Tuning a nanobody against a bacterial DUF3224 protein

The target is a bacterial DUF3224 domain-containing protein, possibly one domain of it: MSTSATGQFDTISWDEHPFGEANGGSKLARATVTNVFRGDIEGRGTLEYLMVYHDDESATFIGLEQVVGRLADREGSFVLQHSGTYRDSVATGTWTVVPGSGTGDLSGLTGEGSFEARHGQPATYTLRLTLD

The starting binder is a nanobody: EVQLVESGGGLVQPGGSLRLSCAASGGSLSIGTVGWFRQAPGKEREFVAAIVFMFNVTAYADSVKGRFTISADNSKNTAYLQMNSLKPEDTAVYYCAKGYGNDFDDWGQGTLVTVSS

A model of the two together, with the target as the first chain:
Amino acid sequence: MSTSATGQFDTISWDEHPFGEANGGSKLARATVTNVFRGDIEGRGTLEYLMVYHDDESATFIGLEQVVGRLADREGSFVLQHSGTYRDSVATGTWTVVPGSGTGDLSGLTGEGSFEARHGQPATYTLRLTLD
Amino acid sequence: EVQLVESGGGLVQPGGSLRLSCAASGGSLSIGTVGWFRQAPGKEREFVAAIVFMFNVTAYADSVKGRFTISADNSKNTAYLQMNSLKPEDTAVYYCAKGYGNDFDDWGQGTLVTVSS
């Protein structure tokens, strides 16, 4: 069964620590982040990002986010793998549901999606999800 | 290097309000973190507020939470600190800083805020 999930999330905490410098002056950082999901997903995400800040005022990031909550009437949790970039005050990224990460009524969940976050606005997301 | 210039400080009575500005040049405020810090005479510099631009996340010291609000206007390359319900213990030189995470590379010269009855 395939379905689409759309909505918004707000980032409510961001705890970032630098851990290195790459060749050419790029900065490396990690962040522990908490998100609140609204829309077709209702729940809370706990996210760990690894990031590179580039010299051209952009960033690249990857991460894992455990989302606990509800997709429609299905309760449980799942893990999203993040990959994305920040440039010109816009973060964009792609999501993959980590296979095997679903729990409860979300057991067997797979899928892919994306998000966009503009500075000063809630992020918007779209996921195409499959159960079974 | 980003140059930061604070303005808006002054003398105000307890209970009053001030809005500080931090104008940036030579670089953008639209990535990383902008923070406000303050230093009272004879004391260590302390954190006041910060905004992380990537996801518009704000943080505040407990002593100012609910009274101060950090914001930014990217079109003006300027950050702000709205300070309401000011108390004598808020008297300090206020500094704007820019960096990444907790690592602030660029600092302004400071603007004096005096709260006195």

The site spans target strands bearing W14, K27, Y53 and Y86, plus a loop bearing H119. Numbering is sequential along each chain, rather than by an antibody scheme. Structures and binding changes alike are computed predictions, not measurements.

1. Binder S30, in CDR1, has a backbone hydrogen bond to target Y86. Does S30D improve predicted affinity? Result: No, predicted affinity is steady, and the start remains the reference. Aspartate keeps that bond and adds one to target S89, perhaps only repaying the cost of pulling water off its charge.

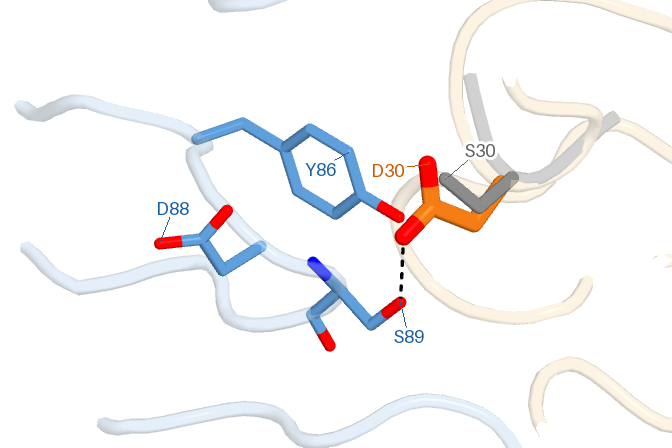
S30D beside target Y86, D88 and S89, with the old side chain gray, the new one orange and target residues blue. Each close-up shows one of several predicted models, with close polar atoms joined by dashes; the text follows the consensus of the predictions, so the two can differ.

2. In CDR2, binder M54 touches target W14, M51, F61 and Y86; N56 touches target H119 and G120; and V57 touches target T11, S13 and W14. Would M54F/N56E/V57I bind better or worse than the reference? Result: Better, the model predicts, and this mutant becomes the reference. F54 lies against target Y86 and A117 through H119, bonding backbone to backbone with G120. E56 hydrogen-bonds to target H119, while I57 keeps target T11 and S13. A closer grip on the loop may explain the gain, though no edit is isolated.

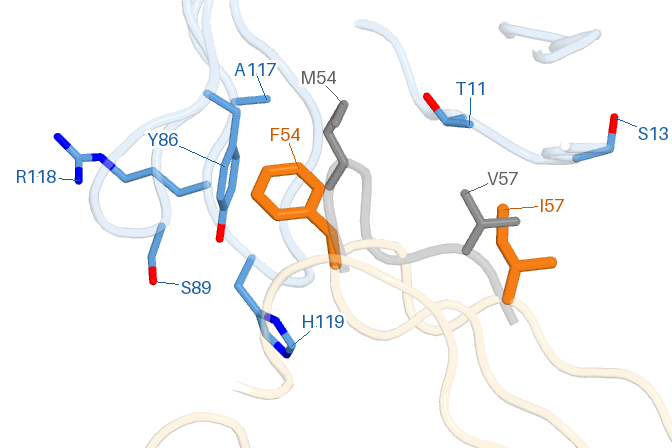
M54F/V57I with target T11, S13, Y86 and H119.

3. Binder F54 rests on target Y86 and A117 through H119, I57 on target T11 and S13, and CDR3's Y100 on target K27 and Y53. In the model, does F54L/I57V/Y100R tighten or loosen the complex? Result: It loosens the modelled complex greatly, so the reference stands. V57 keeps the same partners, but L54 loses target A117 and the G120 bond, and R100 brings positive charge near target K27. Poorer fit and repulsion could both contribute.

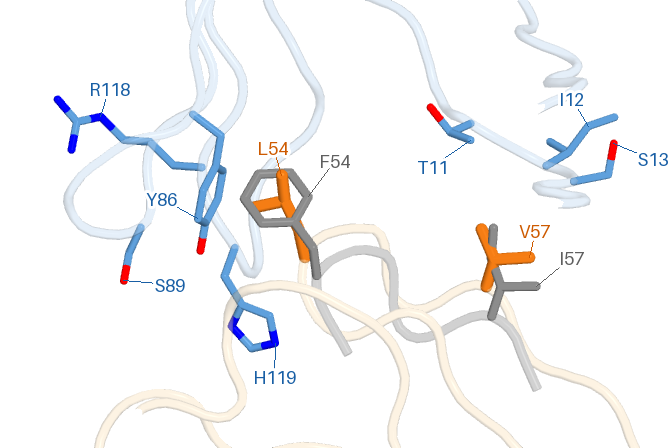
F54L/I57V with target T11, S13, Y86 and H119.

4. Binder F53, in CDR2, holds target H119 through packing and a backbone hydrogen bond, while F54 spans target Y86 and the loop. Does F53N/F54Y improve predicted affinity? Result: No, predicted affinity drops sharply, and the edits are discarded. The model cannot place this mutant reliably, so contacts offer no explanation.

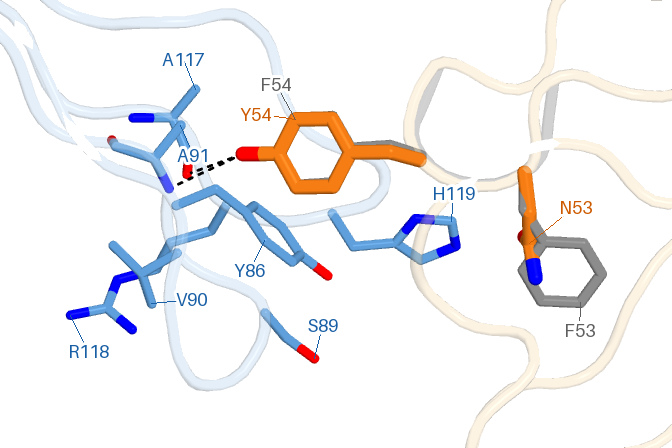
F53N/F54Y with target Y86, A117 and H119.

5. Binder I31, in CDR1, touches target Y53 and Y86, and Y100 touches target K27 and Y53. Would I31L/Y100I bind better or worse? Result: It is predicted to bind better than the reference, and both edits carry forward. L31 adds target S58, while I100 meets target E16, P18 and Y53. Either aliphatic side chain, or both, may fit more snugly around target Y53.

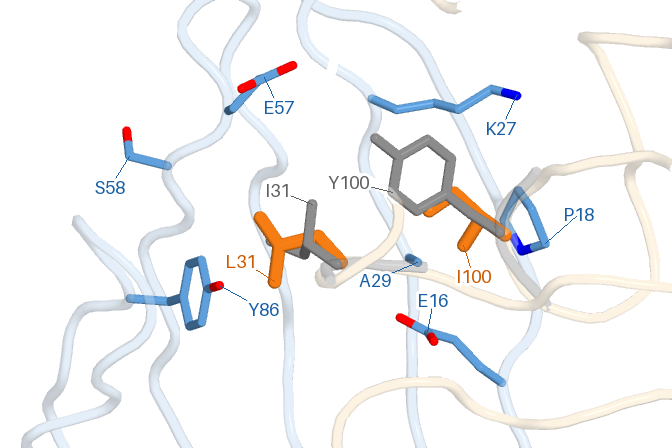
I31L/Y100I with target E16, P18, S58 and Y86.

6. Binder L31 contacts target Y53, S58 and Y86; F54 contacts target Y86 and the loop; and I100 contacts target E16, P18 and Y53. Does restoring the starting residues with L31I/F54M/I100Y tighten or loosen the modelled complex? Result: The modelled complex loosens greatly, and the reference stays. I31 trades target S58 for E57, Y100 loses target E16 and P18, and binder F53 stops packing against target H119. M54 retains phenylalanine's partners, so contacts alone do not reveal its share of the loss.

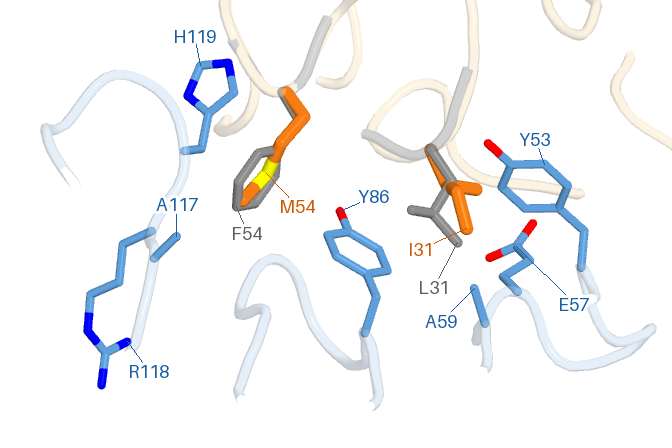
L31I/F54M with target Y53, E57, Y86 and H119.

7. Binder F54 bridges target Y86 and A117 through H119. Does F54I alone improve predicted affinity? Result: No, predicted affinity falls steeply, and F54 stays. Isoleucine keeps target Y86 and the G120 backbone bond but loses A117, R118 and H119. A short, branched side chain apparently cannot cover the surface that a flat ring does.

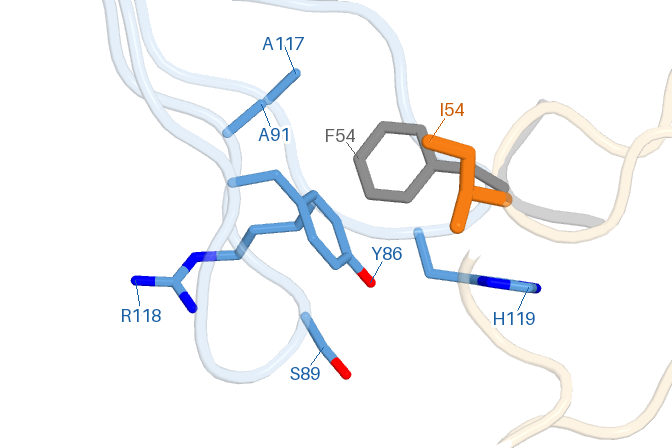
F54I with target Y86, A117, R118 and H119.

8. Binder F54 sits between target Y86 and the loop, and I100 lies against target E16, P18 and Y53. Would F54W/I100V bind better or worse? Result: Far worse in the prediction, so neither edit is kept. V100 retains those partners and also touches target K27. W54 gains target S89 and a backbone bond to H119 but loses A117 and the G120 bond. Binder F53 and E56 lose contacts with target H119, suggesting that the larger ring disturbs its neighbours.

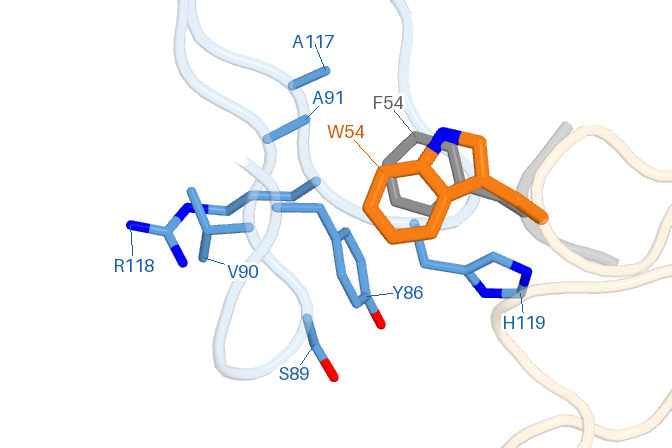
F54W with target Y86, S89, A117 and H119.

9. Binder S28, in CDR1, has a backbone bond to target E57; L31 touches target Y53, S58 and Y86; and F54 touches target Y86 and the loop. Does S28T/L31Y/F54W tighten or loosen the modelled complex? Result: It is predicted to loosen greatly, leaving the reference in place. T28 keeps the bond, but Y31 loses target S58 and Y86. With W54 present, binder F53 and E56 again stop packing against target H119. Excess bulk at either 31 or 54 is a plausible cause.

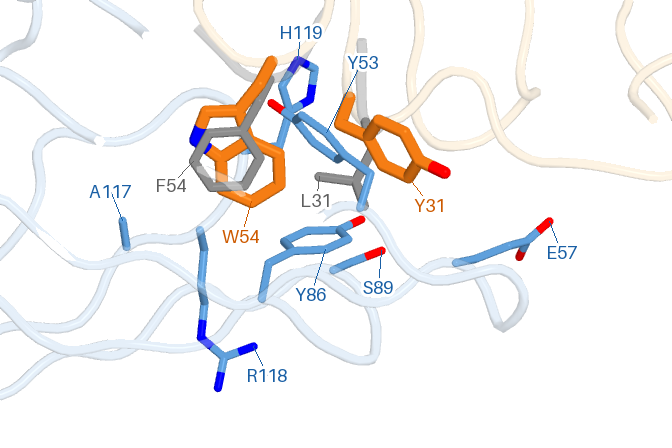
L31Y/F54W with target Y53, E57, Y86 and H119.

10. Binder S30 now only grazes target Y86 and S89. Does S30D improve predicted affinity in this setting? Result: Yes, predicted affinity improves, and this mutant becomes the reference. D30 hydrogen-bonds to target Y86 and H119 and rests against Y86. The same edit is neutral in the starting design, so the intervening edits probably position the carboxylate to reach more useful partners.

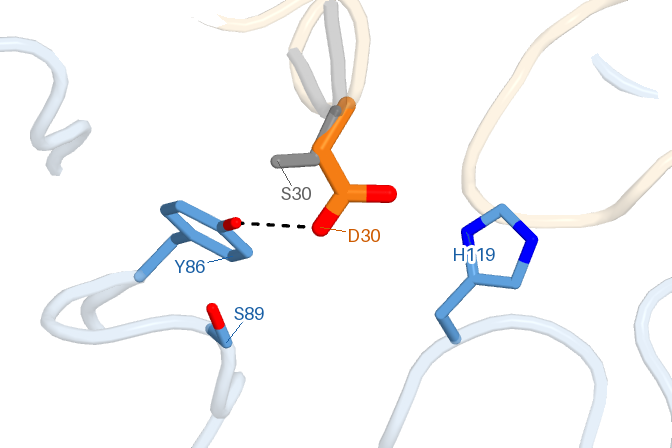
S30D with target Y86, S89 and H119.

11. Binder F53 leans on target H119 and makes a backbone bond to it. Would F53A bind better or worse? Result: It is predicted to bind worse than the reference, so F53 stays. Alanine preserves the bond but loses the packing, which suggests that the ring itself matters. New contacts with target A91 and S89 elsewhere do not compensate.

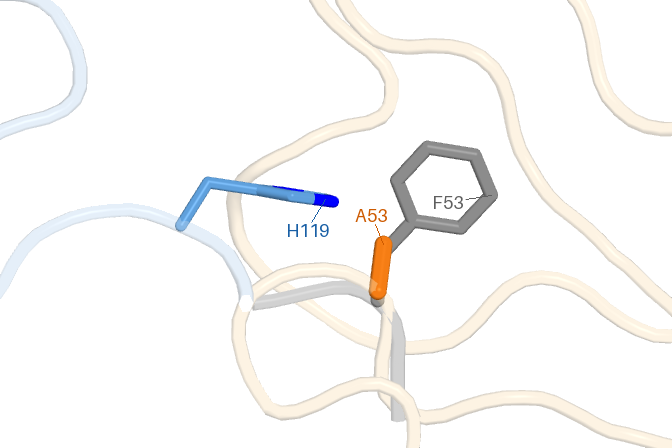
F53A with target H119.

12. In CDR3, binder G101 brushes target E16, and D103 touches target P18. Does G101D/D103E tighten or loosen the modelled complex? Result: The modelled complex is far looser, and both edits are dropped. E103 still touches target P18, but D101 presses against target E16, and binder I100 loses a contact with target K27. Repulsion between the acids or the loss of glycine's flexibility may be responsible.

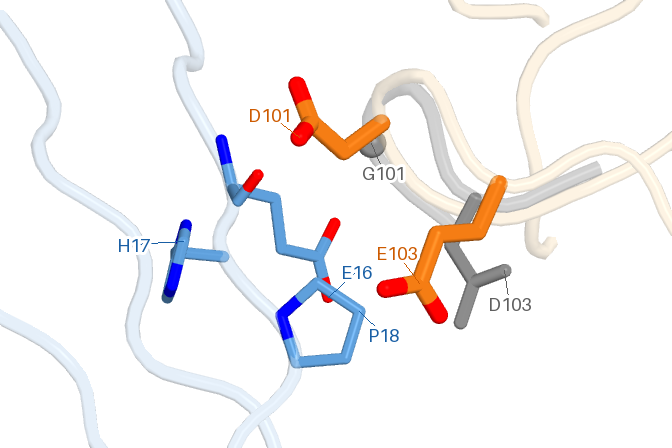
G101D/D103E with target E16, H17 and P18.

13. Binder S28 has its backbone bond to target E57, and D30 hydrogen-bonds to target Y86 and H119. Does S28Y/D30W improve predicted affinity? Result: No, predicted affinity drops sharply, and the reference holds. Y28 keeps its bond and adds packing against target E57. W30 touches target Y86 and S89 but lacks aspartate's hydrogen bonds, a loss that extra aromatic surface probably cannot repay.

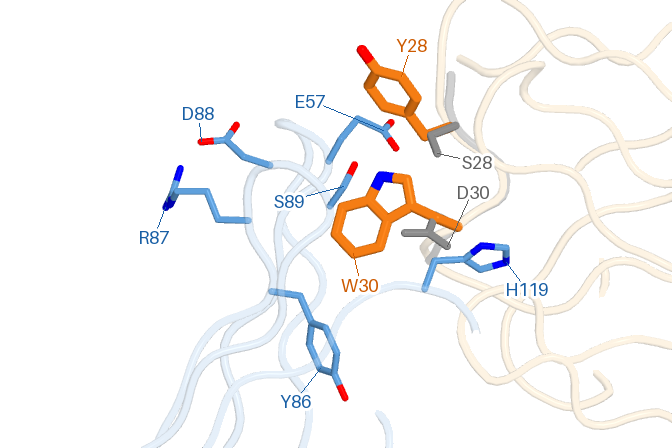
S28Y/D30W with target E57, Y86, S89 and H119.

14. Binder L31 nestles among target Y53, S58 and Y86, while CDR2's F55 covers target T11 and W14. Would L31F/F55V bind better or worse? Result: Its computed binding is far worse, so the reference remains. F31 keeps its partners and adds target E57, and V55 still meets target T11 and W14. These contacts do not explain the loss.

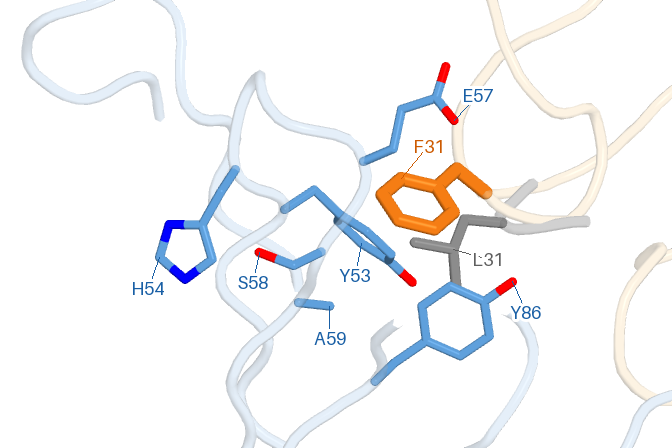
L31F with target Y53, E57, S58 and Y86.

15. Binder S28 has a backbone bond to target E57, and G101 scarcely reaches target E16. Does S28N/G101Y tighten or loosen the modelled complex? Result: It loosens the modelled complex, and neither edit is kept. N28 exchanges its bond for packing against target E57 and a hydrogen bond to Y86, while Y101 spreads over target D15, E16 and H17. The added contacts do not account for the drop, though losing glycine may again be costly.

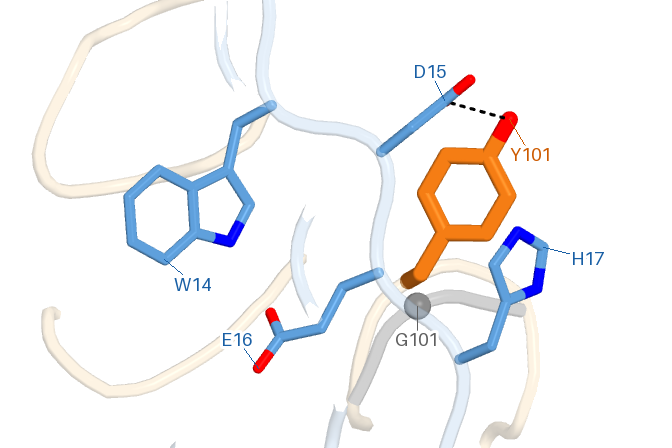
G101Y with target D15, E16 and H17.

The best design is mutant 10, which carries S30D/I31L/M54F/N56E/V57I/Y100I and is predicted to bind far better than the start, with a confidently modelled interface: EVQLVESGGGLVQPGGSLRLSCAASGGSLDLGTVGWFRQAPGKEREFVAAIVFFFEITAYADSVKGRFTISADNSKNTAYLQMNSLKPEDTAVYYCAKGIGNDFDDWGQGTLVTVSS

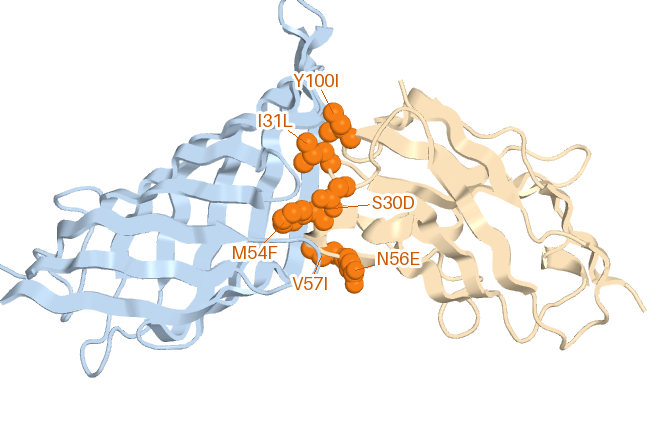
The whole final complex, with the target pale blue, the binder pale orange and side chains that differ from the start as orange spheres.

The predictions favor a binder that grips target Y86 and the H119 loop together. Single edits give the firmest support: phenylalanines at binder 53 and 54 for packing, and aspartate at 30 where it can hydrogen-bond to both target residues. Combined edits also favor medium aliphatic side chains, binder L31 and I100, around target Y53, with E56 beside target H119 and I57 along target T11 through S13. Binder V52 and F55 cover target W14, and binder D105 forms a salt bridge with target K27.

The predictions disfavor removing the ring at binder 53 or 54. Less certainly, because the edits come in groups, they argue against larger rings at 54, aromatics at 30 or 31, positive charge facing target K27, and replacing binder G101 beside target E16.